Interviewer: The target is a PadR family transcriptional regulator from Halobacteria, possibly just one domain of it, and its partner is a 68-residue minibinder.

Target sequence: MSGKWLRSGLRRDICVVVAGADEPTAQECKAALESRYDDRIEPKTFYGALDALTDAGYLDQWADGLHDRYRLTDAGKRTLREQYAWMRDILD

Starting binder: NPAIERAQREMRKSYRAIVSYADLVRNAIEDPGSVSPEKFRHYNEELIAAIETFQEASAALEALLAAQ

In silico complex, binder last:
């Protein structure tokens, strides 16, 4: 499963934000990415990517009131670390 | 209850869409020319659709809770 989901810059960046935050809401993830990109992300594009990652088993999702919260699964952590190691090996 | 969980999930999904598209509409009003007329219409259409979905899910949840 060298999934096409992590060949998307947006999907990879979502995983990075979730890894770096403390169980963020979807809106917290969106805000963090928009700040990083200095640009707005179309909600359907962002939430579509977030839902795809959850459905593929790279994110855990649970309800917190009217929000959902997210955390990387073991598969998500492993995949993200593999992409980081690849980039590190090339750039170092 | 799976039906209740599904209605709650639809409410959360439509709620996040309401908040996100309302913010885009607000931004376009506060900064005219920041978005094209086409995008402004799109954001309003998506906002309305999200509100309708939220209302439908809310009604479904209410009916399910009354049936418990």
């Amino acid at each position: 499963m060298s999934g096409k989901w992590l060949r998307s810059g947006l999907r990879r960046d979502i995983c990075v934000v979730v890894a770096g935050a403390d169980e963020p809401t979807a809106q917290e993830c969106k805000a963090a990415l928009e700040s990083r990109y200095d640009d707005r992300i179309e909600p359907k594009t962002f939430y579509g990517a977030l839902d795809a990652l959850t459905d593929a088993g790279y994110l855990d999702q649970w309800a917190d009131g009217l929000h959902d919260r997210y955390r990387l699964t073991d598969a998500g952590k492993r995949t993200l670390r593999e992409q980081y190691a690849w980039m590190r090996d090339i750039l170092d | 209850n799976p039906a209740i969980e599904r209605a709650q999930r639809e409410m959360r999904k439509s709620y996040r869409a309401i908040v996100s598209y309302a913010d885009l509409v607000r931004n376009a009003i506060e900064d005219p020319g920041s978005v094209s007329p086409e995008k402004f219409r799109h954001y309003n259409e998506e906002l309305i659709a999200a509100i309708e979905t939220f209302q439908e899910a809310s009604a479904a949840l209410e009916a399910l809770l009354a049936a418990q």

Where do they meet?

Designer: The binder's first helix, with help from its second, lies across target helix residues Pro43, Lys44, Tyr47 and Asp51, between loops bearing Arg40 and Glu42 at one end and Leu66 and Asp68 at the other. Every structure and outcome here is computed, and none is measured.

Interviewer: Each trial is compared with the parent sequence, the best design so far. Binder Lys13 only grazes target Asp51. Does K13R bind more tightly than the parent?

Designer: No, it is predicted to bind about as tightly. Arg13 forms a salt bridge with Asp51, but pairing charges may barely repay the cost of displacing their water. Lysine stays.

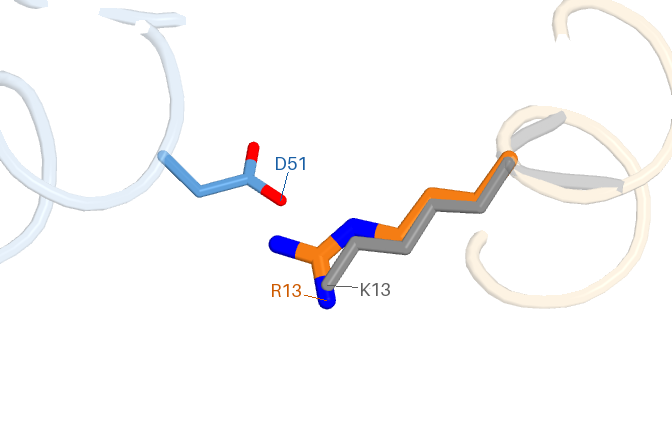
K13R beside target Asp51, with the old side chain gray, the new one orange and the target residue blue. Only one of the repeated predictions is pictured each time, with dashes for its possible hydrogen bonds; the text goes by what most predictions agree on, which may be fewer bonds.

Interviewer: Binder Ser20 rests against target Pro43 and hydrogen-bonds to Tyr47. Is the binder improved by S20V?

Designer: It appears not; predicted binding worsens. The variant has no reliable placement on the target. Valine lacks the hydroxyl for that bond, and its branching may crowd the site.

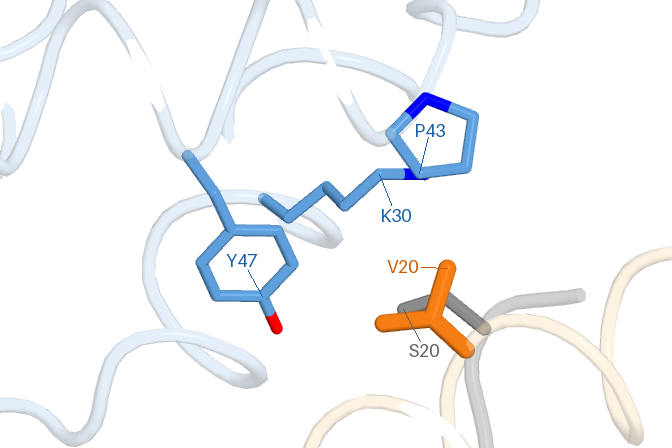
S20V with target Lys30, Pro43 and Tyr47.

Interviewer: Binder Asp23 makes a salt bridge with target Arg40. Is it true, as my colleague thinks, that D23A binds more poorly?

Designer: No, modelled binding is comparable. Alanine makes no lasting contact, but binder Arg26 also ceases to sit near Arg40, so less repulsion may offset the lost attraction. Aspartate stays.

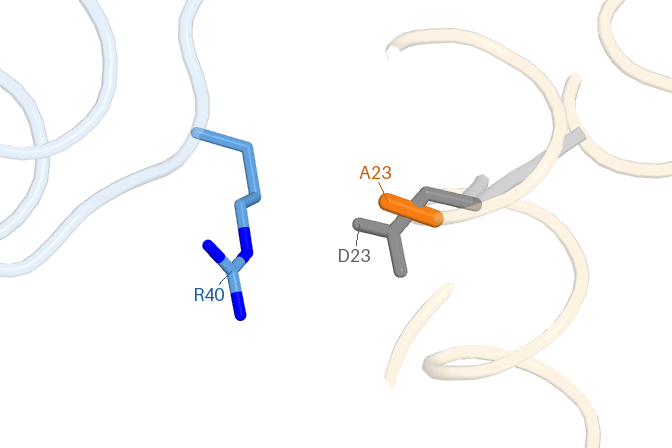
D23A with target Arg40.

Interviewer: Binder Tyr21 lies against target Glu42 and Pro43, hydrogen-bonding to Glu42 and the backbone of Lys44. Can I order Y21I without worrying about losing binding?

Designer: No, binding is expected to drop. How this variant docks is uncertain, but isoleucine offers neither a flat ring nor a hydroxyl, which probably accounts for the loss.

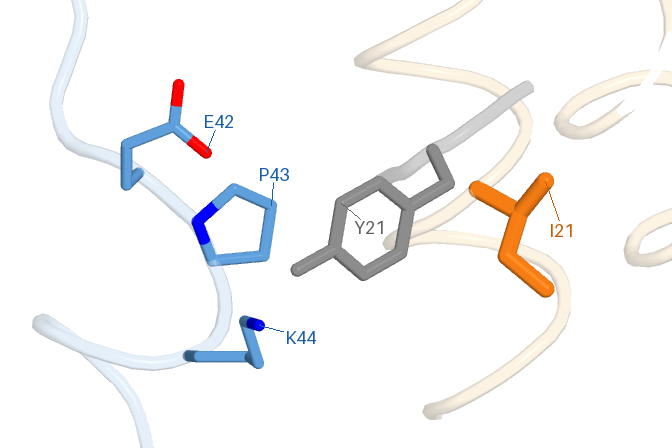
Y21I with target Glu42, Pro43 and Lys44.

Interviewer: Ala7, early in the binder's first helix, has no stable contact with the target. Predict the consequence of A7V.

Designer: Probably no change in computed engagement. Valine makes no lasting contact either, so its extra bulk seems to have nothing to act on. Alanine stays.

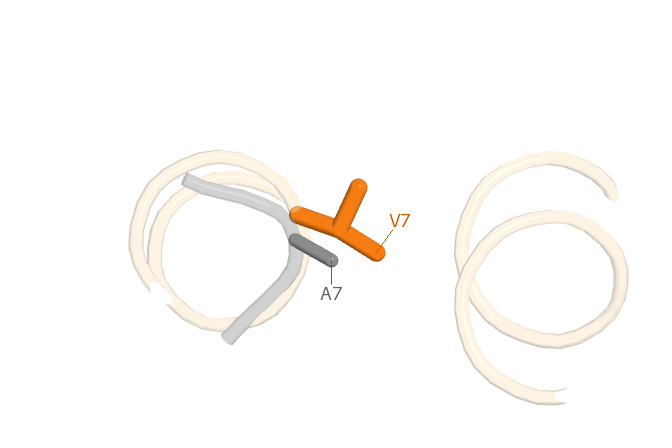
A7V, with no target residue near enough to draw.

Interviewer: Y21R replaces the binder tyrosine that meets target Glu42, Pro43 and Lys44. Judge this variant: does binding drop?

Designer: Yes, predicted binding drops sharply, and no dependable docking emerges. Arginine could in principle pair with Glu42, but a flexible, charged chain is probably a poor substitute for a rigid ring, especially near positive Lys44.

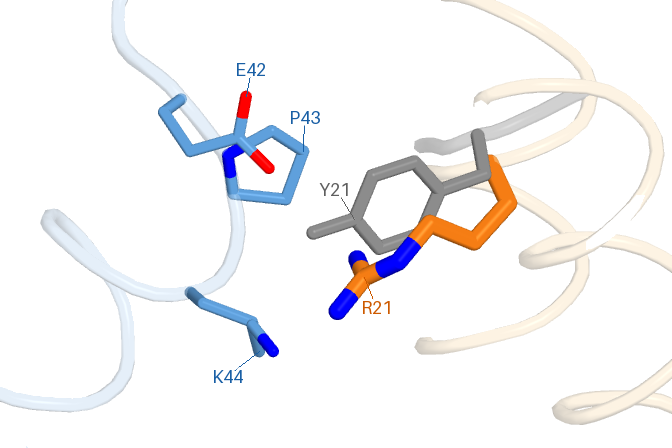
Y21R laid onto the parent's pose, with target Glu42, Pro43 and Lys44.

Interviewer: Binder Val19 just brushes target Gln27. Does V19H bind more tightly than the parent sequence?

Designer: No, about as tightly in the prediction. Histidine also only skims Gln27, suggesting a tolerant position at the rim of the interface. Valine stays.

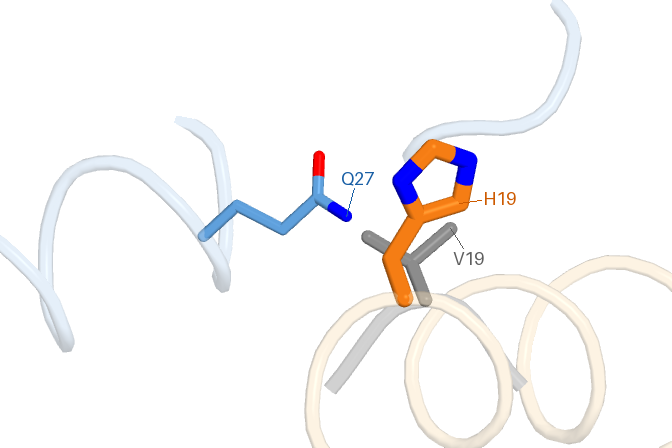
V19H with target Gln27.

Interviewer: Tyr43, on the binder's second helix, has a glancing contact with target Glu42. Does Y43H improve the binder?

Designer: It appears not; predicted binding is much the same. Histidine hydrogen-bonds to Glu42, but that carboxylate already has binder Tyr21 and His42 as partners, so another may add little. Tyrosine stays.

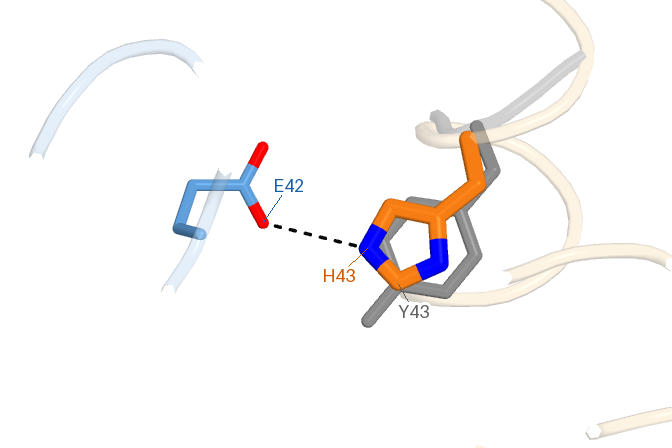
Y43H with target Glu42.

Interviewer: Back on the first helix, binder Asn27 scarcely reaches target Arg40. My colleague thinks N27E binds more poorly. What is your opinion?

Designer: It is predicted to bind more strongly. Glu27 forms a salt bridge with Arg40, probably because it brings both extra reach and a complementary charge. N27E joins the parent sequence.

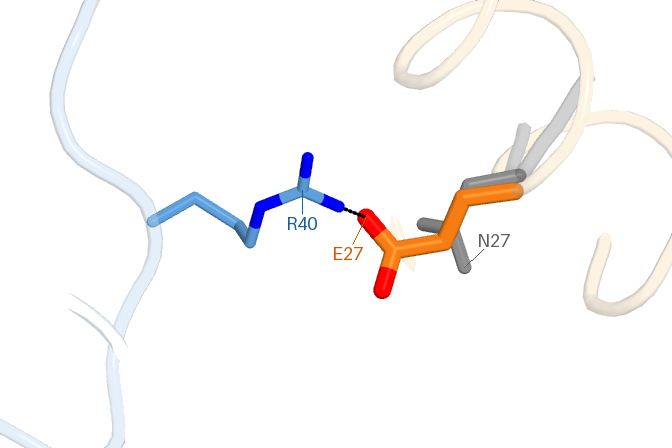
N27E with target Arg40.

Interviewer: Ala17, midway along that binder helix, makes no lasting target contact. Can I order A17L without risking binding?

Designer: Yes, predicted binding improves greatly. Leu17 settles against target Pro43 and Tyr47, probably covering nonpolar surface that alanine cannot reach. Binder Lys13 also gains a salt bridge to target Asp51, and binder Tyr21 now leans on target Lys44. A17L is carried forward.

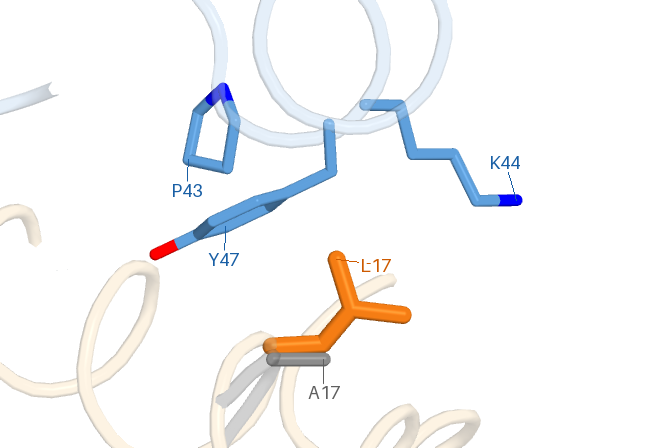
A17L with target Pro43, Lys44 and Tyr47.

Interviewer: Binder Arg12 lies along target Ala63, Leu66 and Asp68, forming a salt bridge with the aspartate. What do you predict for R12E?

Designer: Probably far weaker engagement. Glu12 puts a negative charge beside Asp68, so attraction likely turns to repulsion. The disturbance spreads: binder Lys13 loses its bridge to target Asp51, binder Tyr15 its contact with target Leu66, and binder Arg16 a hydrogen bond that it makes to target Tyr70 in the parent.

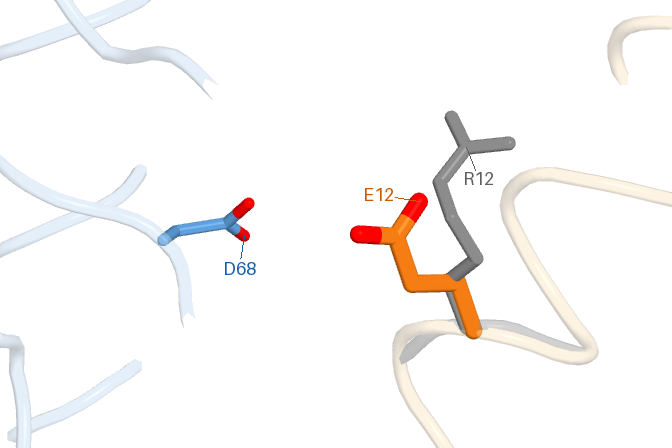
R12E with target Asp68, the parent binder laid onto the variant's pose.

Interviewer: Glu46, on the binder's second helix, forms a salt bridge with target Lys44. Judge E46K: does binding drop?

Designer: Yes, computed binding drops. Lys46 faces a like charge in target Lys44, the likely cause. Also lost are the links from binder Lys13 to target Asp51 and binder Arg16 to target Tyr70, along with binder Tyr21's packing against target Glu42.

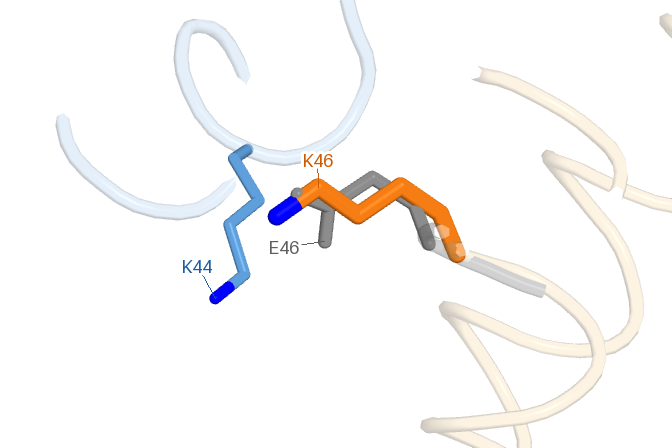
E46K with target Lys44.

Interviewer: E46D shortens that same partner of target Lys44 while keeping its charge. Does it bind more tightly than the parent sequence?

Designer: No, less tightly, by prediction. Asp46 still touches and bridges to Lys44, and binder Arg16 gains a salt bridge to target Asp68. However, the shorter side chain holds its charge near target Glu42, and that repulsion may outweigh the gain. Glutamate stays.

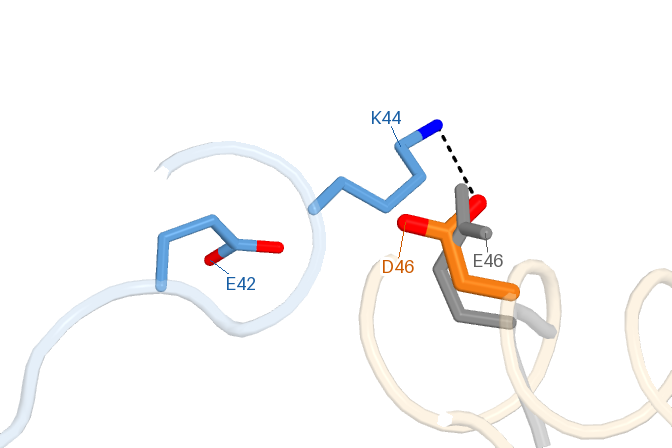
E46D with target Glu42 and Lys44.

Interviewer: Binder Tyr21 now nestles against target Glu42, Pro43 and Lys44, with its hydrogen bonds intact. Is the binder improved by Y21K?

Designer: It appears not; modelled binding worsens severely, with no trustworthy bound arrangement. Like isoleucine and arginine, lysine presumably cannot reproduce tyrosine's combination of ring packing and hydrogen bonding, and its positive charge may compound the loss.

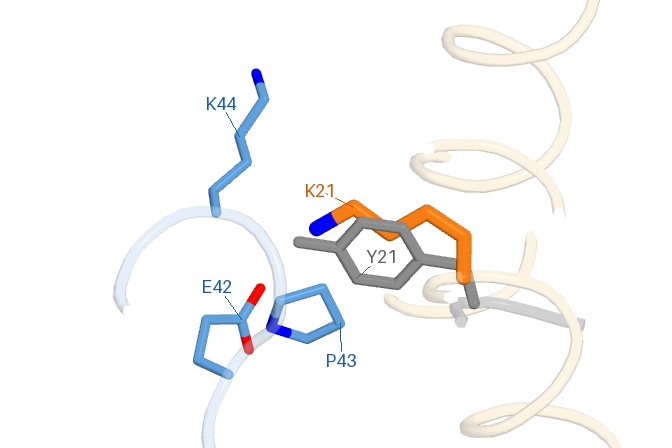
Y21K laid onto the parent's pose, with target Glu42, Pro43 and Lys44.

Interviewer: Asn44, on the binder's second helix, has no persistent target contact. Does N44V bind more poorly, as my colleague suspects?

Designer: No, it is predicted to bind more strongly. Val44 makes no lasting contact either, while binder Met11 gains contact with target Leu66 and binder Arg16 loses its bond to target Tyr70. These shifts do not clearly explain the gain, though valine might help the binder's helices pack together. N44V enters the parent sequence.

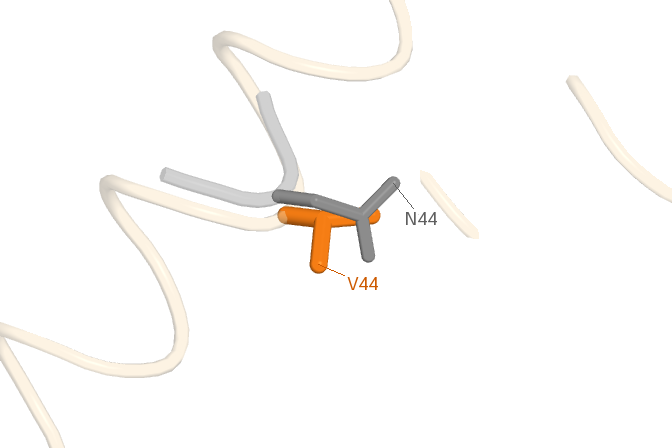
N44V, with no target residue near enough to draw.

Interviewer: Nearby, binder Leu47 also lacks a stable target contact. Can I safely order L47I?

Designer: No, predicted binding falls. Ile47 stays off the target, binder Met11 leaves target Leu66, and binder Arg16 regains its bond to target Tyr70. Isoleucine branches closer to the backbone and may disturb the binder's own packing, but the contacts leave the cause open.

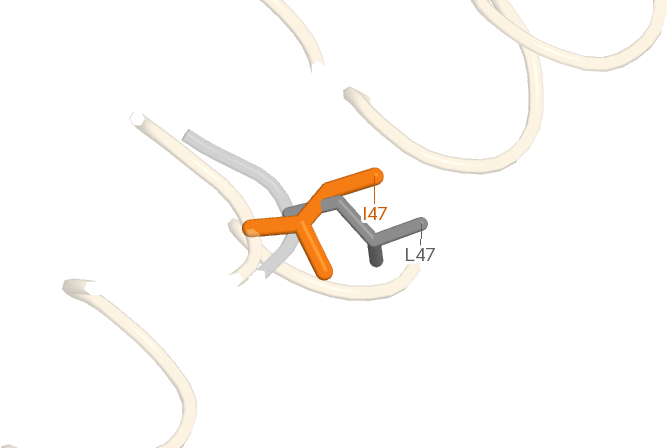
L47I, with no target residue near enough to draw.

Interviewer: Binder Arg26 sits close to target Arg40, another positive charge. Predict the consequence of R26E.

Designer: Probably weaker engagement, as modelled. Glu26 removes the like-charge pairing but finds no steady partner, so target contacts do not explain the result. One possibility is repulsion from the binder's own Asp23 and Glu27.

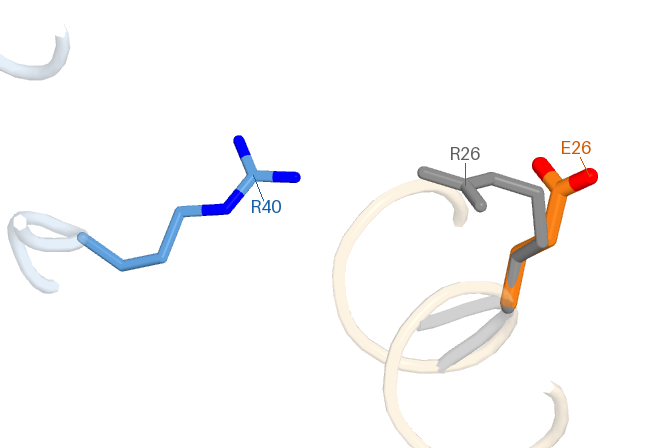
R26E with target Arg40.

Interviewer: Binder Asp23 still forms its salt bridge with target Arg40. Judge D23Q: does binding drop?

Designer: No, it is expected to hold steady. Gln23 only grazes Arg40, and binder Tyr21 stops packing against target Lys44, but binder Arg26 is no longer close to Arg40. As with alanine here, lost attraction and eased repulsion may cancel. Aspartate stays.

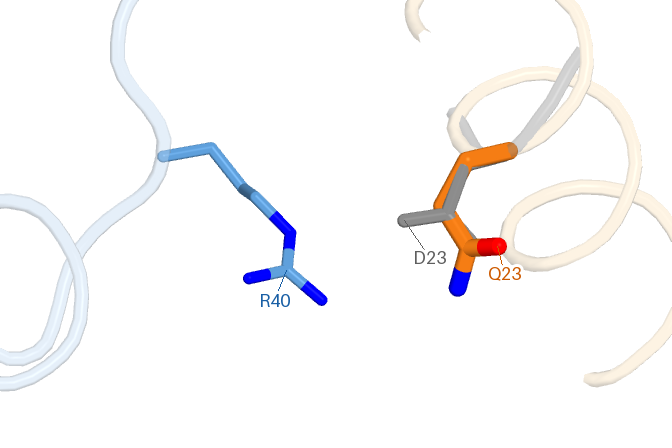
D23Q with target Arg40.

Interviewer: S20M replaces the binder serine that touches target Pro43 and hydrogen-bonds to Tyr47. Does this mutation give tighter binding than the parent sequence?

Designer: No, predicted binding is far weaker. Met20 touches target Ala26, Gln27, Lys30, Pro43 and Phe46, but the bond to Tyr47 is gone. Although binder Arg16 regains target Tyr70, binder Tyr21 loses both its packing and its backbone hydrogen bond with target Lys44. Together with valine, this suggests that the spot suits a small, polar side chain.

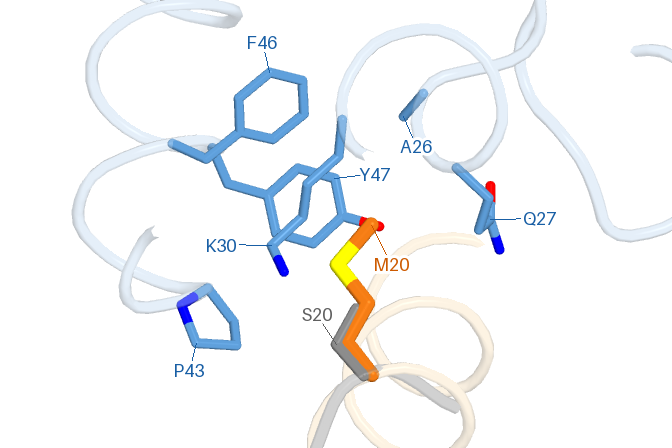
S20M with target Ala26, Gln27, Lys30, Pro43, Phe46 and Tyr47.

Interviewer: Which design is best overall?

Designer: The one carrying A17L, N27E and N44V. It is predicted to bind far better than the start, with a confidently modelled interface.

Final binder: NPAIERAQREMRKSYRLIVSYADLVREAIEDPGSVSPEKFRHYVEELIAAIETFQEASAALEALLAAQ

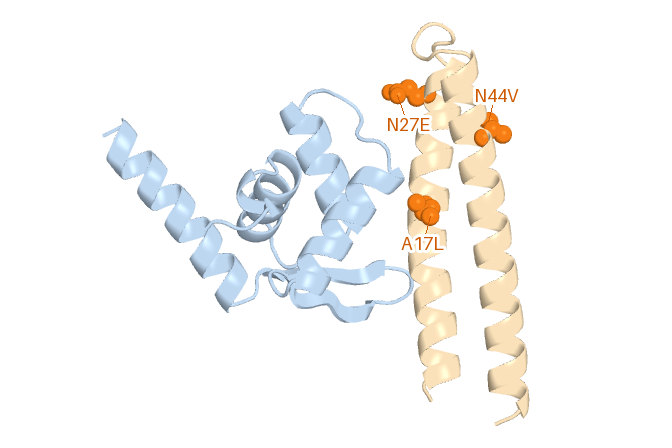
The whole final complex, with the target pale blue, the binder pale orange and side chains that differ from the start as orange spheres.

Interviewer: What does this target want from a binder?

Designer: The predictions favor a close fit around target Pro43 and Tyr47: a hydrophobic leucine at binder position 17, a small hydrogen-bonding serine at 20 and tyrosine at 21. Around these they favor complementary charges, with binder Arg12 at target Asp68, binder Glu27 at target Arg40 and binder Glu46 at target Lys44, where length seems to matter as well as charge. Binder Met11, Tyr15, Arg16, Leu24 and His42 also line the interface, though no mutation tests them. Away from the target, valine is favored at binder position 44 and leucine at 47.

They disfavor bulk at binder position 20, losing the tyrosine at 21, and reversing the charge at 12, 26 or 46. Positions 7, 13, 19, 23 and 43 tolerate the mutations tried, and an extra polar contact there need not improve predicted binding.